Nanobody variants against Cmr5

The target is Cmr5, a CRISPR type III-B/RAMP module-associated protein from Halanaerobiales: MENKNVSLQISAYSYKCITEISDKKYKAKYKTIAKKLGQMILKNGLIQTLVFLHSKNKDEHKQLIKHLVKWWEKTSRLDGSLVTKEIDYEDEEMSTANQKALEKVTQLSSKNYKLYTKESLKLSIWLARLADGMIADEE

The starting binder is a 116-residue nanobody (VHH): QVQLQESGGGLVQAGGSLRLSCVASGRLSIGTILVWFRQAPGKERKFVAAILADEIRYAESVKGRFTISRDNAKNTVHLQMNSLKPEDTAVYYCHSFSLDTWAKYWGKGTQVTVSS

Predicted complex (target, then binder):
Amino acid sequence: MENKNVSLQISAYSYKCITEISDKKYKAKYKTIAKKLGQMILKNGLIQTLVFLHSKNKDEHKQLIKHLVKWWEKTSRLDGSLVTKEIDYEDEEMSTANQKALEKVTQLSSKNYKLYTKESLKLSIWLARLADGMIADEE
Amino acid sequence: QVQLQESGGGLVQAGGSLRLSCVASGRLSIGTILVWFRQAPGKERKFVAAILADEIRYAESVKGRFTISRDNAKNTVHLQMNSLKPEDTAVYYCHSFSLDTWAKYWGKGTQVTVSS
Repeated sequence: MENKNVSLQISAYSYKCITEISDKKYKAKYKTIAKKLGQMILKNGLIQTLVFLHSKNKDEHKQLIKHLVKWWEKTSRLDGSLVTKEIDYEDEEMSTANQKALEKVTQLSSKNYKLYTKESLKLSIWLARLADGMIADEE
Repeated sequence: QVQLQESGGGLVQAGGSLRLSCVASGRLSIGTILVWFRQAPGKERKFVAAILADEIRYAESVKGRFTISRDNAKNTVHLQMNSLKPEDTAVYYCHSFSLDTWAKYWGKGTQVTVSS
């Protein structure tokens, strides 16, 4: 179970993320921001990207931050507890949990920050591709 | 490469049932997501249900009434639609999306009309 192909784990996770939002009114807006996420991280860095998303704080932004945070918790390639240990999306409002996550990311060591950034970039590719493949727009 | 063909649409009274099928003409990998969408006249195409391997997801509006299933041996996905309502009236589209190749395919759709 835990020694699964990382590509399979990230693809299954991304499928769950995209189907979760596919019947929401904000699905098209989520698709738009998800397709830009990787470029935002590459250009501005992970912290600035999270600050931007959190400052907008609409449903699509809140959900995208949550999807990143839950991926950090799930992936075996980093210690997600550095950020997620005191966060419970089931017991807290999403904006509050996202704010806590952002604050913890600013406290990461340089080494861990790079790992989180790398994992976020990997997820961004899968979210962008699955959103493009599964969220129909106005064609 | 892959062609998708829907069947099983038609006219049915409210409360009735229909079973849609979608047959793929080419091989679909296990890493292929199969999705049903529907589109009512003048509206955007909306998600109905998806299946990836044994992971099934439904739109809230159809939970408990619709069942998606997959027959890998026959390259077929089904949508069993029970307790149909007039608001289920739409063209239903079969869609495939491969996680291996990123290839997307759409069927031509099948009309479902639910009369009151």

The site is mostly helical. One stretch of the target, including Y15, T19 and the loop residue D23, faces the binder's CDR2. Another, from W126 to M134, faces CDR3. Residues are numbered sequentially along each chain, without an antibody numbering scheme.

Each step makes one or more swaps in the parent sequence, meaning the best design so far. All structures and binding effects here are computed, and would need confirming by experiment.

Step 1. Suppose I introduce A50L in CDR2. What happens to binding? Prediction: Binding decreases sharply. The binder's A50 lies against target Y15 and hydrogen bonds to it through the backbone. With leucine, no reliable binding pose emerges, which suggests there is little room beside the tyrosine ring.

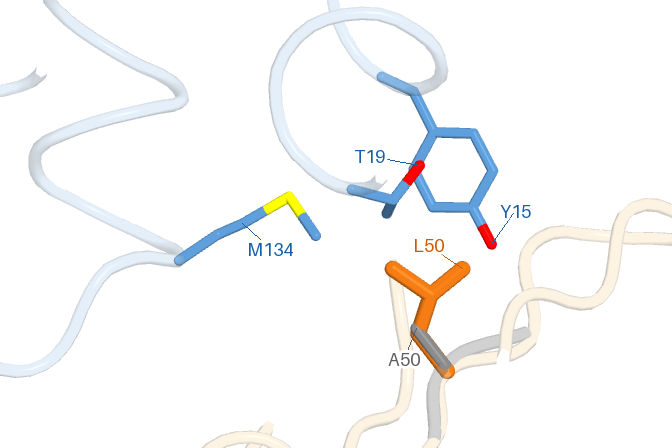
A50L laid onto the parent's pose, with the old side chain in gray, the new one in orange and target Y15, T19 and M134 in blue. These views use one predicted model apiece and draw its polar contacts as dashes; the text goes by what most predictions agree on, which may be fewer bonds.

Step 2. Do L52G and E55P, both in CDR2, give better affinity than the parent sequence has? Prediction: No, much poorer affinity. Both original residues touch target Y15 and make backbone hydrogen bonds to it, whereas the variant cannot be placed with confidence. Glycine removes a nonpolar side chain and proline constrains the backbone, so either could unsettle the loop.

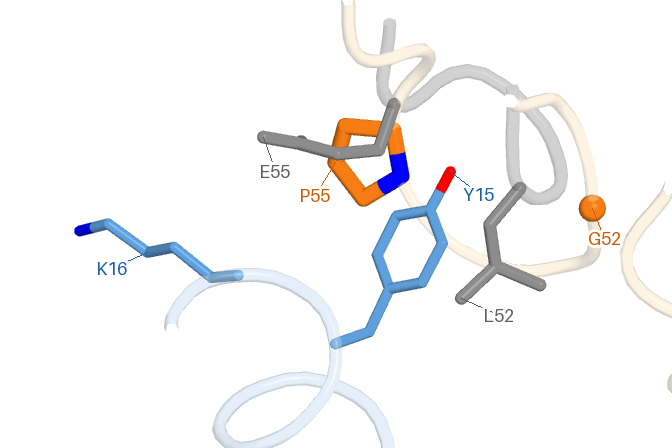
L52G and E55P near target Y15 and K16.

Step 3. Is R57F in CDR2 worth making? Prediction: Probably not; binding is expected to fall steeply. The binder's R57 lies across target Y15 and T19 and hydrogen bonds to T19. The variant has no dependable pose, perhaps because a rigid ring cannot follow the path of a long, flexible, charged side chain.

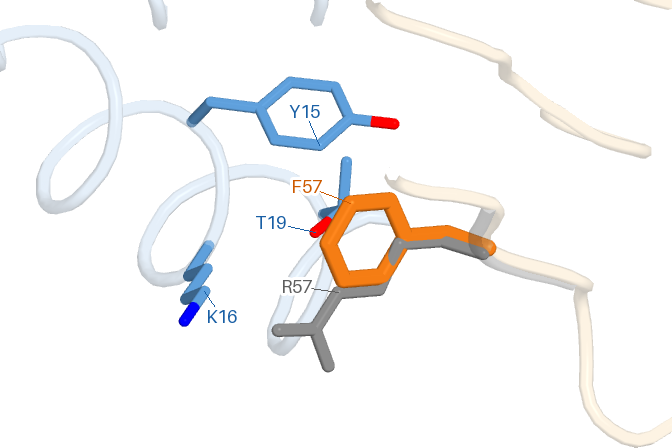
R57F laid onto the parent's pose, beside target Y15, K16 and T19.

Step 4. What is I33N in CDR1 likely to do to binding? Prediction: Likely diminish it greatly. The binder's I33 touches target Y15 and M134, linking both stretches of the site. Asparagine leaves the binding mode uncertain, and its polar amide is plausibly a poor match for those hydrophobic neighbors.

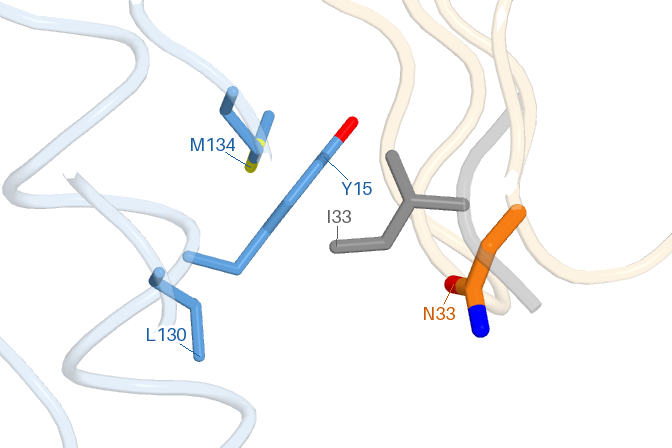
I33N overlaid on the parent's pose, with target Y15, L130 and M134.

Step 5. If I introduce R57D, what happens to binding? Prediction: Binding drops a long way. No convincing pose replaces the one in which arginine meets target Y15 and T19. Aspartate both shortens the side chain and reverses its charge, and either change may be responsible.

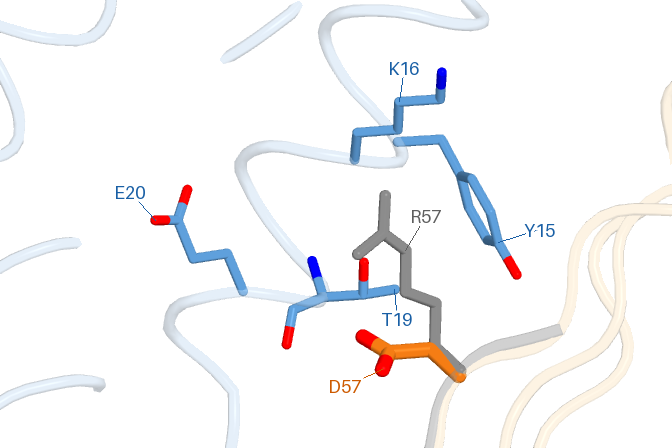
R57D overlaid on the parent's pose, with target Y15, K16, T19 and E20.

Step 6. Do the CDR2 swaps I51P and I56V improve on the parent's affinity? Prediction: No, far poorer affinity. Both isoleucines only graze target Y15, and their replacements make no lasting contact. The binder shifts: its V35 meets target Y15, its L52 meets K16, and its D54 forms a salt bridge with K74. Meanwhile, its I33 leaves target M134, and its F37 and R45 leave A136. Proline may distort the start of CDR2, though this step cannot separate the swaps.

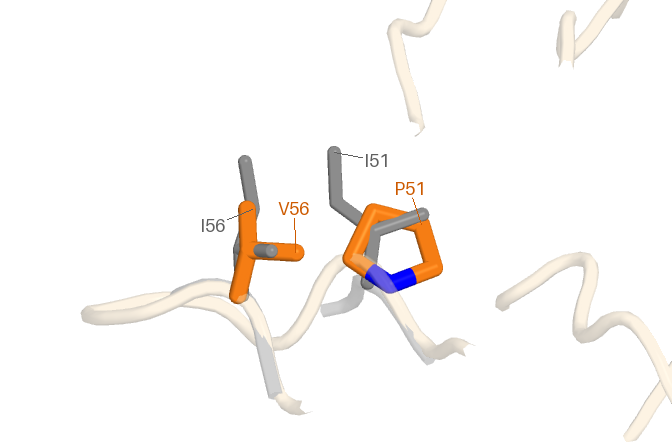
I51P and I56V, with the old binder laid onto the new pose and no target residue close enough to draw.

Step 7. How about A53R in CDR2, is it worth it? Prediction: Probably, yes. A gain in binding is expected. Neither residue holds a steady contact with the target, and the binder's F37 and R45 lose touch with target A136, so the contacts do not explain the gain. A53R is carried forward into the parent sequence.

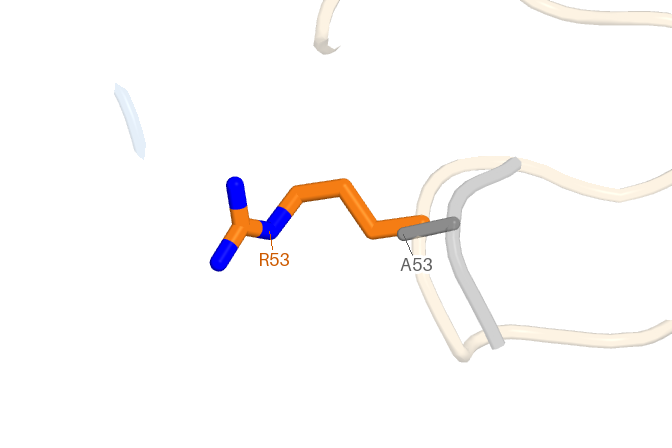
A53R, with no target residue near enough to be shown.

Step 8. What is R57Q likely to do to binding? Prediction: Likely weaken it severely. Glutamine still rests on target Y15 and T19 but lacks the hydrogen bond to T19, while the binder's W102 picks up contact with target L130. Touching the same residues appears insufficient, and arginine's charge or reach may be what is missing.

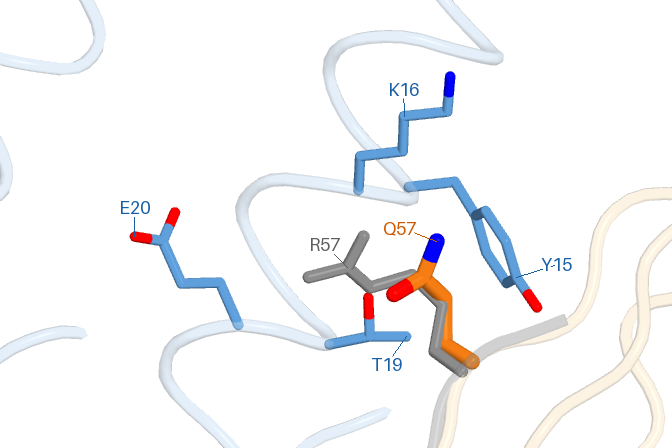
R57Q beside target Y15, K16, T19 and E20.

Step 9. Suppose I combine R53F in CDR2 with F97L in CDR3. What happens to binding? Prediction: Binding decreases greatly. F53 reaches target L8, and L97 keeps the old contacts with target L130 and G133 but loses R129. The binder's L52 also loses its backbone hydrogen bond to target Y15, and its L99 leaves target L130 as its W102 meets that residue. The losses may outweigh the new nonpolar contacts, but neither swap can be blamed alone.

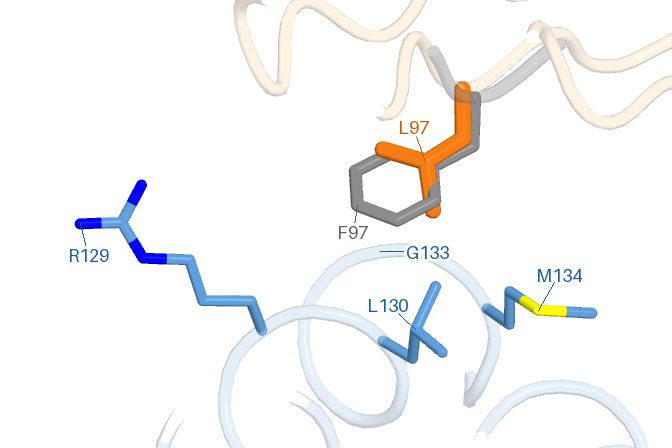
F97L with target R129, L130, G133 and M134.

Step 10. Does E55D in CDR2, together with F97L, give better affinity than the parent sequence has? Prediction: Yes, better affinity. D55 preserves the packing and backbone hydrogen bond with target Y15. L97 stays on target G133 and trades R129 and L130 for M134, while the binder's W102 gains L130. Its R57 loses the hydrogen bond to target T19, so that bond seems dispensable. Leucine at 97 is evidently acceptable in this pairing, although the credit cannot be divided. Both swaps join the parent sequence.

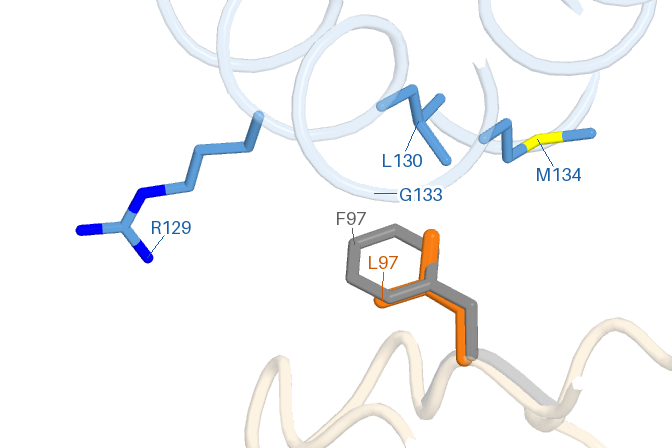
F97L among target R129, L130, G133 and M134.

Step 11. Is I56A in CDR2 worth a try? Prediction: Probably, yes; binding is expected to improve. Isoleucine and alanine alike only brush target Y15, so the contacts offer no explanation. A smaller side chain might help CDR2 settle, but that is conjecture. I56A is kept.

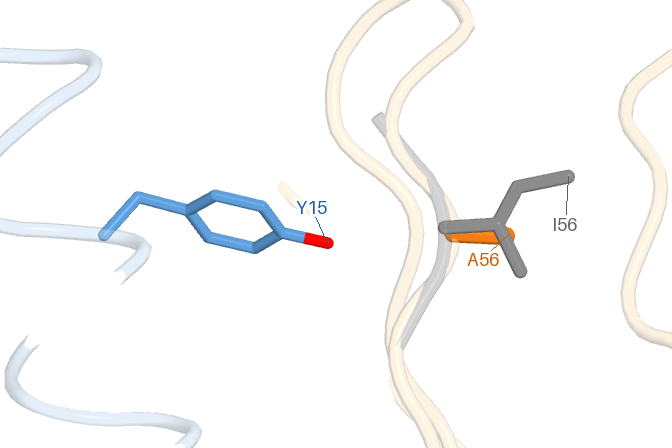
I56A near target Y15.

Step 12. What is I33Y likely to do to binding? Prediction: Likely reduce it drastically. In the current parent, I33 nestles among target Y15, L130 and M134. Tyrosine yields no trustworthy pose, possibly because its ring is too large for that space.

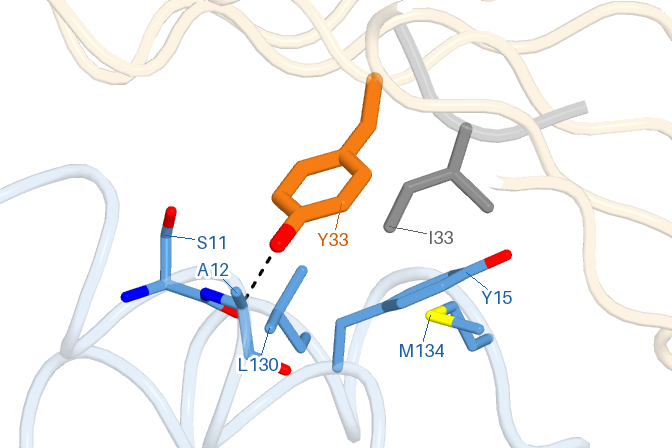
I33Y with target S11, A12, Y15, L130 and M134.

Step 13. If I introduce A59Y in CDR2, what happens to binding? Prediction: Binding falls sharply. Tyrosine touches target D23 as alanine does, but the binder's neighboring E60 loses its backbone hydrogen bond to D23. The added bulk may hold the backbone away from this target loop.

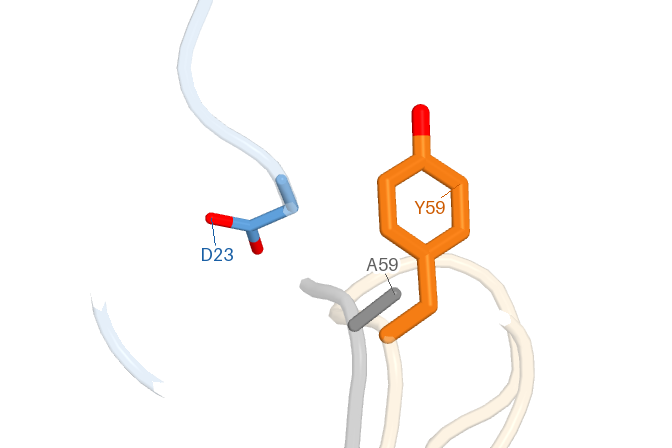
A59Y next to target D23.

Step 14. Does R57L give better affinity than the parent sequence has? Prediction: No, much poorer affinity. Arginine here spans target Y15, K16 and T19, while the leucine variant has no clear placement. A shorter, purely nonpolar side chain seems unable to stand in for it.

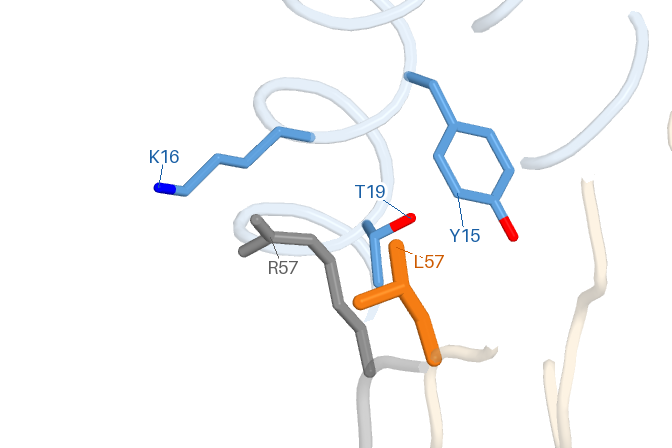
R57L with target Y15, K16 and T19.

Step 15. Is it worth pairing I33F with R57L? Prediction: Probably not; a large loss of binding is expected. The parent's I33 touches target Y15, L130 and M134, and its R57 touches Y15, K16 and T19, but the variant's pose is too uncertain to compare. R57L alone is already very damaging, so this says little about phenylalanine at 33.

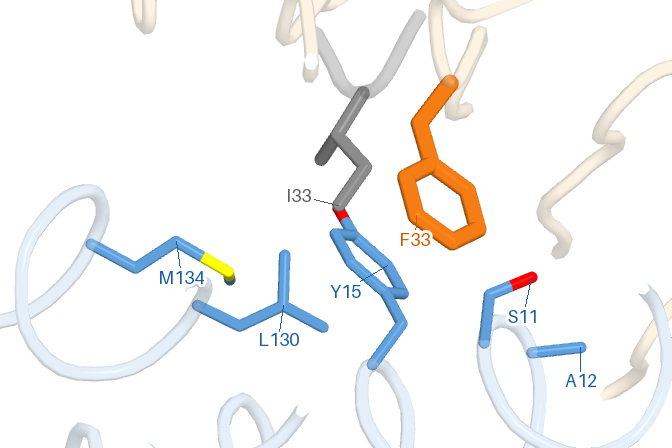
I33F with target S11, A12, Y15, L130 and M134.

Step 16. What is I51V likely to do to binding? Prediction: Likely next to nothing. The parent's I51 now makes a backbone hydrogen bond to target Y15, and valine preserves it. Both side chains are beta-branched and probably support a similar backbone shape. The parent sequence keeps I51.

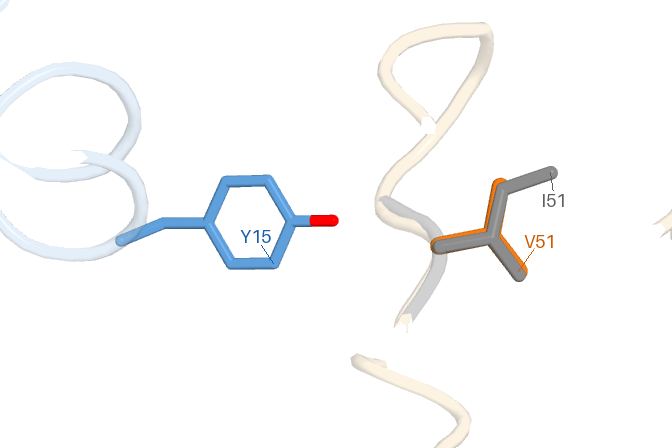
I51V beside target Y15.

The best design of the series comes from step 11. It carries A53R, E55D, I56A and F97L, and is predicted to bind far better than the start, with a confidently modelled interface.

Its sequence is: QVQLQESGGGLVQAGGSLRLSCVASGRLSIGTILVWFRQAPGKERKFVAAILRDDARYAESVKGRFTISRDNAKNTVHLQMNSLKPEDTAVYYCHSLSLDTWAKYWGKGTQVTVSS

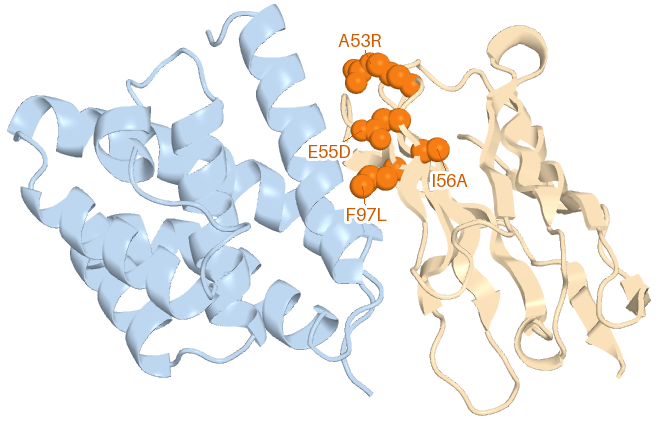
The whole final complex, with the target in pale blue, the binder in pale orange and the side chains that differ from the start as orange spheres.

What does this target want from a binder? The predictions favor a CDR2 that fits closely around target Y15, with backbone hydrogen bonds from binder positions 50, 51, 52 and 55. They favor small alanines at 50 and 59, isoleucine at 33 against target Y15, L130 and M134, and a long, positively charged arginine at 57 across target Y15, K16 and T19. Valine serves about as well as isoleucine at 51. Arginine at 53 and alanine at 56 each help for reasons the contacts do not reveal, while D55 and L97 are supported only as a pair.

In the favored design, the binder's nonpolar L97, L99 and W102 cover the target helix from W126 to M134. Salt bridges join binder E44 to target K27 and binder K104 to target D132. Of these binder positions, only 97 is varied here.

The predictions argue against bulk at binder positions 50 and 59, asparagine or tyrosine at 33, and phenylalanine, aspartate, glutamine or leucine at 57. They also counsel caution with proline at 51 or 55 and glycine at 52, though that evidence comes only from paired swaps.